# Mutating an antibody Fv against a putative glutaredoxin

The target is a putative glutaredoxin from Stutzerimonas stutzeri.

Target sequence: MTFVVYGTAACANCKALVSMAKARGIEPVYHLIDSDPALYDQFRELADLNFGLGATVQLPFVVVTGKDVSSVHTGIQGGMEALKFYQSIKE

Starting Fv, numbered sequentially along each chain: VH: EVQLLESGGGLVQPGGSLRLTCATSGFKISYHGMSWVRQAPGKGLEWVSSYGQMSSNTYYADSVKGRFTISRDNSKSTLSLHMNSLRAEDSALYFCAKASPAVPTPALFGSWGQGTLVTVSS VL: DIQMTQSPSTLSASVGDRVTITCRASQSISRLLAWYQQKPGKAPKLLIYTASRLQSGVPSRFSGSGSGTEFTLTISSLQPDDFATYYCQHLGKDTVTFGQGTKVEIK

This is the structural model for those sequences.
């Protein structure tokens, strides 16, 4: 199971979500899309797939992957839903 | 094992209404995108509607907007399609489809039912 | 609105042939394309996703390629089980479009 957060250096909500995940015993993978073109391309493909070609999406952009399930969540509210979802599929 | 079983198809007059139901088992319905895809006799596949995973977001093909409503009942593990103002061109075999977990999108149809036939005829 | 056009509409082939089916999008869709197989009286079956990724349980003789507006499905050596209709699909969550289908028939 993985909890991946795409964000930027200036994204306060992204850092807050990472801290909330750690407080729950989750080890998030934090990807800075403003510093690595390959991570930006990875993020962009997922965003296009889930929201339409070239769509503007909110950060944090969160991907949860489990054995037979995967999901995308956006914004701080979406990130909090992602924490809840991660815990439910862990059980 | 994933199972999808459609029901509620039948013969209806133009302007009439039908409710299709997809009974699901082997997965938690709210964890996955769910869709209706139809196929007129001798014709190709046409997407109708989707219900997004974990959310209440719904999507419709332009040809059915305003006439069809997709809904999901998590406690009964069912997906429904309420069809109103039916037209001859809505006649088709209607499939229920579950999104594949291979990528996080409701639009990748990984598992399919066998379909329920809707015939709109005067 | 994205239109998907397949060619050919019908293809006659023999067991052992290399078969190529093409799908053209009306505008760039990056790699957001899937391929399905459908046999008469049956539900469609997912073969390929994101243009080139093989679905679990699909034989390795199937492969997909392409990006942007031009995509291909290839069957390297046609088997009797492969006579079917094939559909491409744009992977847009709020705008889903199938190609019109390509029927692969026995020669």
């Amino acid at each position: 199971m993985t909890f991946v957060v795409y964000g930027t250096a200036a994204c306060a909500n992204c850092k807050a979500l990472v801290s909330m995940a750690k407080a729950r015993g989750i080890e998030p993978v934090y990807h800075l899309i403003d510093s690595d073109p390959a991570l930006y391309d990875q993020f962009r493909e997922l965003a296009d797939l889930n929201f339409g070609l070239g769509a503007t999406v909110q950060l944090p952009f969160v991907v949860v992957t489990g054995k037979d399930v995967s999901s995308v969540h956006t914004g701080i509210q979406g990130g909090m839903e992602a924490l809840k979802f991660y815990q439910s599929i862990k059980e | 094992e994933v199972q999808l079983l459609e029901s509620g198809g039948g013969l209806v007059q133009p302007g009439g209404s039908l409710r299709l139901t997809c009974a699901t088992s082997g997965f938690k319905i709210s964890y996955h995108g769910m869709s209706w895809v139809r196929q007129a006799p001798g014709k190709g596949l046409e997407w109708v509607s989707s219900y997004g995973q974990m959310s209440s977001n719904t999507y419709y093909a332009d040809s059915v907007k305003g006439r069809f409503t997709i809904s999901r009942d998590n406690s009964k593990s069912t997906l429904s399609l309420h069809m109103n103002s039916l037209r001859a061109e809505d006649s088709a075999l209607y499939f229920c489809a579950k999104a594949s977990p291979a990528v996080p999108t409701p639009a990748l149809f990984g598992s399919w039912g066998q379909g329920t036939l809707v015939t709109v005829s005067s | 609105d994205i239109q998907m056009t397949q060619s050919p509409s019908t293809l006659s082939a023999s067991v052992g042939d290399r078969v190529t089916i093409t799908c053209r999008a009306s505008q760039s869709i990056s790699r957001l394309l899937a391929w399905y197989q459908q046999k008469p009286g049956k539900a469609p079956k997912l073969l390929i996703y994101t243009a080139s990724r093989l679905q679990s349980g699909v034989p390795s003789r199937f492969s997909g390629s392409g990006s942007g507006t031009e995509f291909t499905l290839t069957i390297s050596s046609l088997q009797p089980d492969d006579f079917a209709t094939y559909y491409c699909q744009h992977l847009g969550k709020d705008t889903v479009t199938f190609g019109q289908g390509t029927k692969v028939e026995i020669k």

All structures and binding outcomes described here are computed predictions rather than measurements.

## Trial 1: Heavy-chain Tyr31 to Val

Mutating heavy-chain Tyr31 to Val, in CDR-H1, is predicted to be deleterious. The tyrosine lies against target Phe85 and Ile89 and hydrogen-bonds to Ser88 on the same helix. Valine keeps the hydrophobic contacts and adds target Val69 but loses Ser88, suggesting that it is too short to cover this helix. The starting design remains the parent.

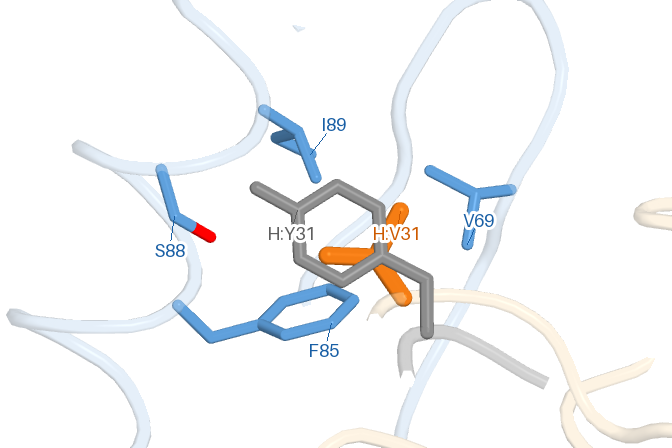
Heavy-chain Tyr31 (gray) to Val (orange), with target Val69, Phe85, Ser88 and Ile89 in blue. Here and below, any dashes link polar atoms that lie close in one sampled model; the text goes by what most predictions agree on, which may be fewer bonds.

## Trial 2: Light-chain Ile29 to Phe

With light-chain Ile29 changed to Phe in CDR-L1, the design ranks worse. Either side chain only grazes target Leu53. Light-chain Leu32 gains contact with target Glu45, and light-chain Lys93 forms a backbone hydrogen bond with target Leu49, so the contacts do not explain the decline.

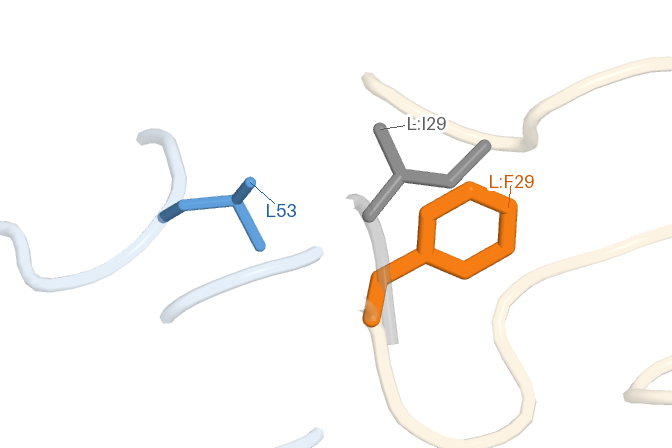
Light-chain Ile29 to Phe, beside target Leu53.

## Trial 3: Heavy-chain 31, light-chain 29 and 91

Combining heavy-chain Tyr31 to Arg with light-chain Ile29 to Phe and Leu91 to Phe ranks far worse. In the parent, heavy-chain Tyr31 covers target Phe85 and Ile89, while light-chain Leu91, in CDR-L3, meets target Leu49. The variant cannot be placed reliably on the target, leaving its contacts and each mutation's share unknown.

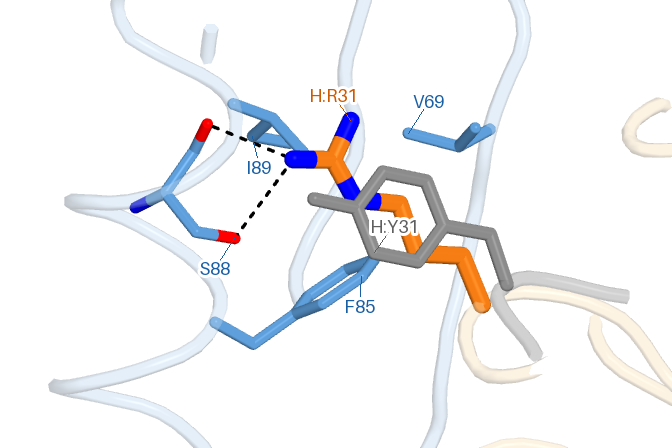
Heavy-chain Tyr31 to Arg, with target Val69, Phe85, Ser88 and Ile89.

## Trial 4: Heavy-chain Pro101 to Thr

When heavy-chain Pro101 in CDR-H3 becomes Thr, computed binding goes down. Threonine still touches target Asp68 and Val69, but the backbone hydrogen bond to target Ser70 disappears, as does the bond between heavy-chain Tyr31 and target Ser88. A branched, polar side chain may shift how the loop sits.

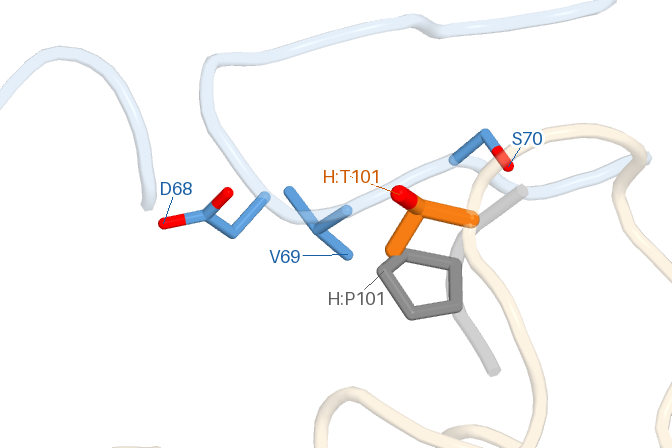
Heavy-chain Pro101 to Thr, with target Asp68, Val69 and Ser70.

## Trial 5: Light-chain Arg31 to Pro

Light-chain Arg31 to Pro, in CDR-L1, underperforms in silico. Arginine forms a salt bridge with target Glu45, whereas proline merely rests against it. Losing the positive partner for this acidic helix residue is the likely cost.

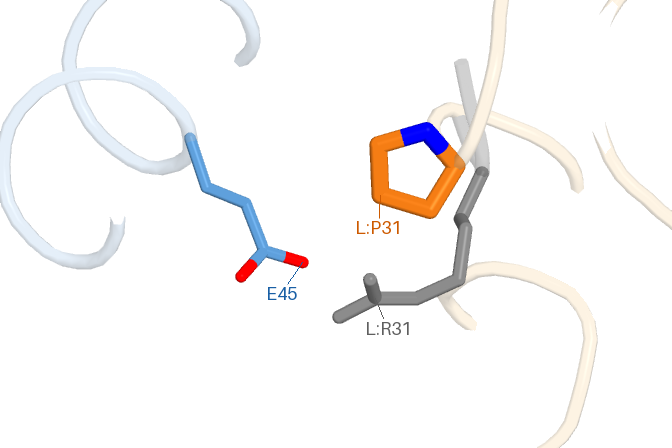
Light-chain Arg31 to Pro, beside target Glu45.

## Trial 6: Heavy-chain Gln53 to Val

The variant with heavy-chain Gln53 changed to Val, in CDR-H2, is predicted to bind worse. Glutamine hydrogen-bonds to the backbone of target Ser70 and leans on Ser71. Valine trades these for contact with target Phe85, and heavy-chain Tyr31 loses its bond to target Ser88. The target strand appears to need a polar partner here.

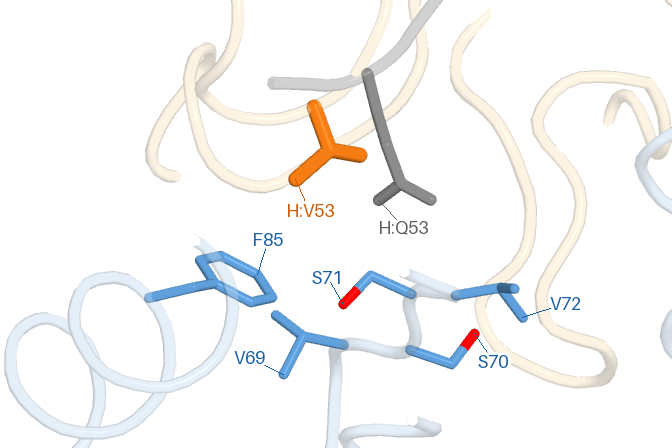
Heavy-chain Gln53 to Val, with target Val69, Ser70, Ser71, Val72 and Phe85.

## Trial 7: Heavy-chain Met54 to Phe

Mutating heavy-chain Met54 to Phe, in CDR-H2, is predicted to be beneficial. Methionine touches only target Phe85, while phenylalanine also reaches target Ser71 and His73. The broad, rigid ring probably fills the space between helix and strand more completely. This design becomes the parent.

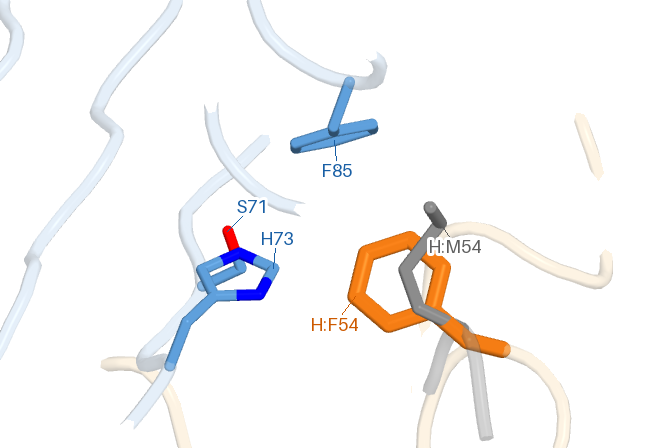
Heavy-chain Met54 to Phe, with target Ser71, His73 and Phe85.

## Trial 8: Light-chain 32 and 53

Light-chain Leu32 to Phe in CDR-L1, together with light-chain Arg53 to Thr in CDR-L2, ranks worse. Phenylalanine retains leucine's contacts with target Asp48 and Leu49 but exchanges target Leu53 for Glu45. Threonine gives up the salt bridge that arginine makes with target Glu45 in this parent. Either mutation could be responsible, and neither is kept.

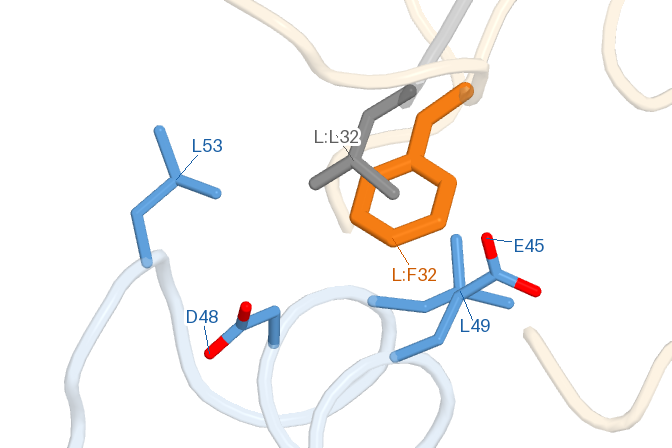
Light-chain Leu32 to Phe, with target Glu45, Asp48, Leu49 and Leu53.

## Trial 9: Heavy-chain 31 and 104, light-chain 28

With heavy-chain Tyr31 to Phe, heavy-chain Pro104 to Asp and light-chain Ser28 to Thr, computed binding goes down. Phenylalanine preserves tyrosine's hydrophobic contacts but lacks the hydroxyl that bonds to target Ser88. The CDR-H3 proline nestles among target Leu46, Ser70, Ser71 and Val72, with a backbone hydrogen bond to target Asn50. Aspartate makes only a backbone bond to target Ser70, perhaps because charge suits this partly hydrophobic site poorly.

Light-chain residue 28 skims target Leu53 either way. Heavy-chain Pro101 also loses target Val69, and light-chain Lys93 loses target Asn50. The separate effects cannot be resolved.

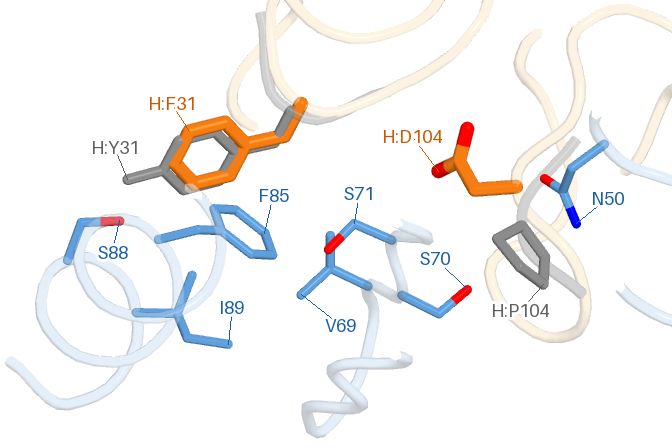
Heavy-chain Pro104 to Asp and Tyr31 to Phe, with target residues including Asn50, Ser70, Phe85 and Ser88.

## Trial 10: Heavy-chain 31 and 105

Pairing heavy-chain Tyr31 to Trp with heavy-chain Thr105 to Asn is predicted to be neutral. Tryptophan keeps target Val69, Phe85 and Ile89 and replaces the Ser88 hydrogen bond with packing. In CDR-H3, asparagine keeps threonine's contact with target Leu49 and adds a hydrogen bond to its backbone. Heavy-chain Pro104 gains packing against target Asn50, while light-chain Leu32 loses target Leu53. Gains and losses may cancel, and the parent stays.

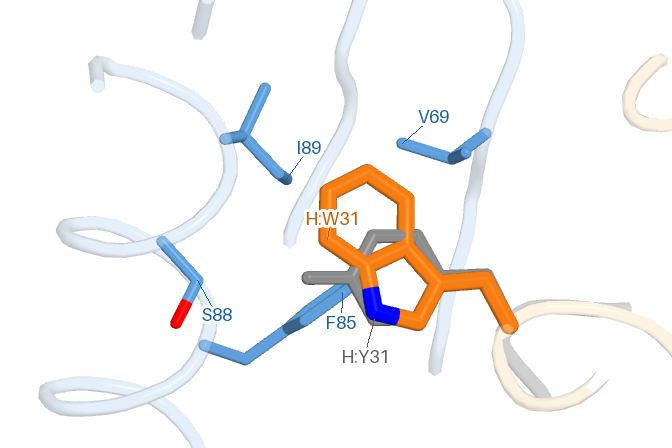
Heavy-chain Tyr31 to Trp, with target Val69, Phe85, Ser88 and Ile89.

## Trial 11: Heavy-chain 31 and 101, light-chain 55

The combination of heavy-chain Tyr31 to Trp, heavy-chain Pro101 to Ala and light-chain Gln55 to Glu outperforms the parent in silico. Tryptophan spreads over target Phe85, Ser88 and Ile89, giving up tyrosine's hydrogen bond and its contact with target Val69. Alanine keeps proline's contacts with target Asp68 and Val69 and, unlike threonine, the backbone bond to Ser70. Light-chain residue 55, in CDR-L2, has no persistent target contact in either form.

The contacts do not single out the source of the gain. All three mutations carry forward.

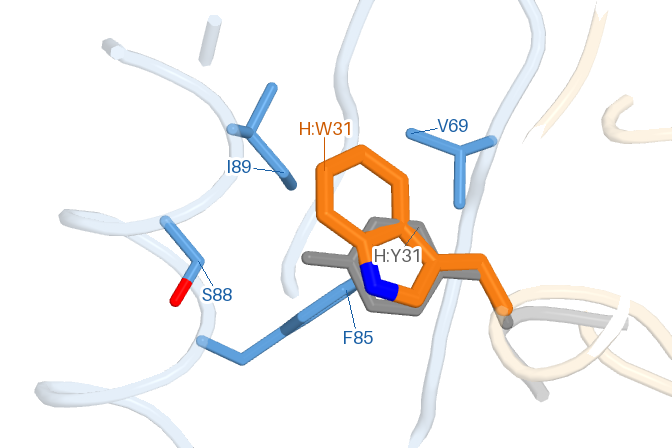
Heavy-chain Tyr31 to Trp, near target Val69, Phe85, Ser88 and Ile89.

## Trial 12: Heavy-chain 54, light-chain 28 and 91

Returning heavy-chain Phe54 to Met, alongside light-chain Ser28 to Glu and Leu91 to Phe, sends computed binding sharply down. Methionine keeps target Phe85 but loses Ser71 and His73. Glutamate meets target Leu53 more fully than serine does, and phenylalanine, like leucine, touches target Leu49.

Light-chain Arg53 regains a salt bridge to target Glu45, but heavy-chain Trp31 loses target Ser88 and light-chain Lys93 loses target Asn50. Trial 7 suggests that the reversion contributes, though the light-chain mutations may add to the drop.

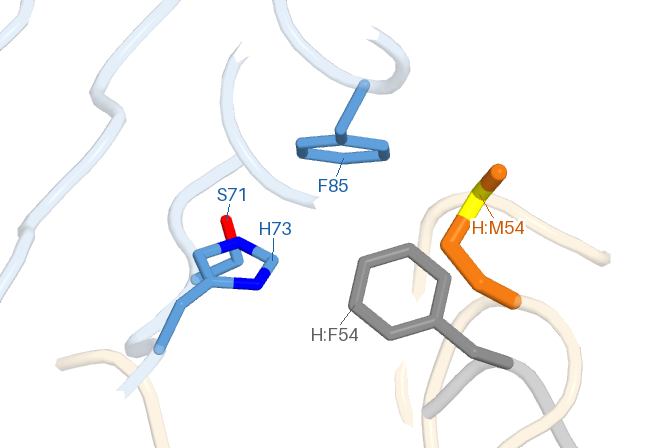
Heavy-chain Phe54 to Met, with target Ser71, His73 and Phe85.

## Trial 13: Heavy-chain 106, light-chain 53

With heavy-chain Pro106 to His in CDR-H3 and light-chain Arg53 to Asn in CDR-L2, the design is predicted to bind better. Neither position contacts the target consistently in the parent or the variant, so direct contacts offer no explanation. An indirect effect on loop shape is possible. Both mutations join the parent.

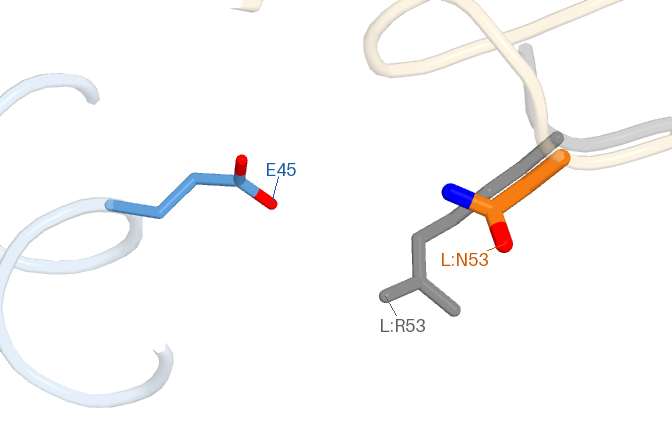
Light-chain Arg53 to Asn, with target Glu45.

## Trial 14: Heavy-chain 104, light-chain 31

Heavy-chain Pro104 to Leu with light-chain Arg31 to His ranks far worse. In the parent, the proline sits between target Leu46 and the Ser70 to Val72 strand, and the arginine pairs with target Glu45. The variant yields no trustworthy binding geometry. Leucine lacks proline's backbone constraint and histidine is mostly uncharged, so either could plausibly remove an anchor.

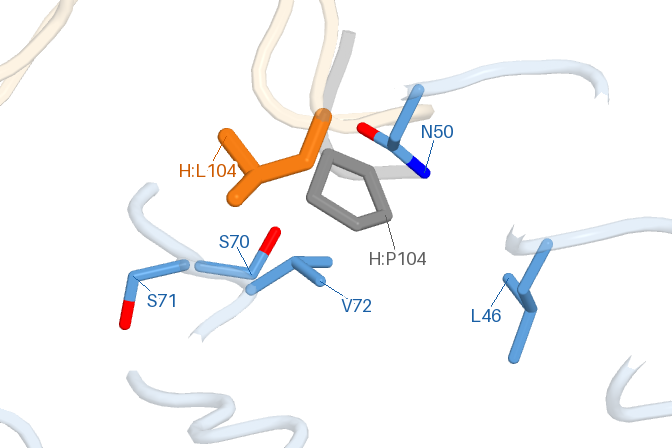
Heavy-chain Pro104 to Leu, with target Leu46, Asn50, Ser70, Ser71 and Val72.

## Trial 15: Heavy-chain 31, 54 and 105

Changing heavy-chain Trp31 to Leu, Phe54 to Met and Thr105 to Ser is predicted to be strongly deleterious. Leucine keeps target Phe85 and Ile89 but loses Ser88, and methionine again loses target Ser71 and His73. Serine maintains contact with target Leu49, while light-chain Thr50 loses target Glu45. Removing both rings around target Phe85 probably thins the packing, although no mutation is isolated here.

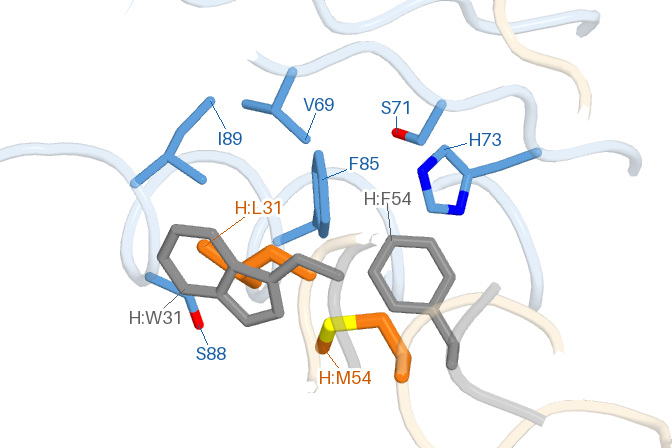
Heavy-chain Trp31 to Leu and Phe54 to Met, with target residues including Ser71, His73, Phe85 and Ser88.

## Trial 16: Heavy-chain Ala101 to Asp

Heavy-chain Ala101 to Asp underperforms in silico. The contacts with target Asp68 and Val69 and the backbone bond to Ser70 all persist, but the new carboxylate lies close to that of target Asp68. Charge repulsion is the likely cause, and alanine stays.

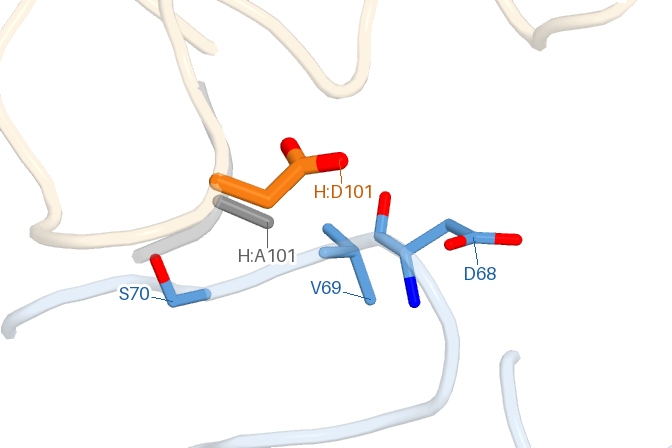
Heavy-chain Ala101 to Asp, with target Asp68, Val69 and Ser70.

## The final design and what the target wants

The best design comes from trial 13 and ranks far better than the start, with a confidently predicted interface. It carries heavy-chain Tyr31 to Trp, Met54 to Phe, Pro101 to Ala and Pro106 to His, plus light-chain Arg53 to Asn and Gln55 to Glu.

Final sequence: VH: EVQLLESGGGLVQPGGSLRLTCATSGFKISWHGMSWVRQAPGKGLEWVSSYGQFSSNTYYADSVKGRFTISRDNSKSTLSLHMNSLRAEDSALYFCAKASAAVPTHALFGSWGQGTLVTVSS VL: DIQMTQSPSTLSASVGDRVTITCRASQSISRLLAWYQQKPGKAPKLLIYTASNLESGVPSRFSGSGSGTEFTLTISSLQPDDFATYYCQHLGKDTVTFGQGTKVEIK

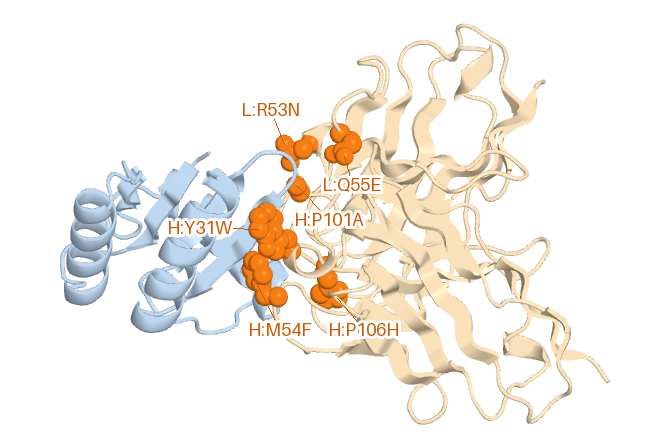
The final complex, with the target pale blue, the binder pale orange and the mutated side chains as orange spheres.

Around target Phe85, the predictions favor large aromatic side chains. Heavy-chain Phe54, the only gain isolated by a single mutation, bridges to target Ser71 and His73, while heavy-chain Trp31 covers target Ser88 and Ile89. Near target Ser70, they favor polar Gln at heavy-chain 53, a compact nonpolar residue at heavy-chain 101 and keeping heavy-chain Pro104.

On the other target helix, the favored design surrounds Leu49 with medium-sized side chains: heavy-chain Val103 and Thr105 and light-chain Leu32 and Leu91. Light-chain Arg31 supplies positive charge opposite target Glu45, and light-chain Lys93 lies along target Asn50 to Gly52.

The predictions argue against shrinking the aromatic residues, removing the polar partners of target Ser70 or the light-chain Arg31 salt bridge, placing an acid beside target Asp68, or putting Phe at light-chain 29. Replacing heavy-chain Pro104 or putting Phe at light-chain 32 or 91 also looks unfavorable, though that evidence comes only from combined mutations.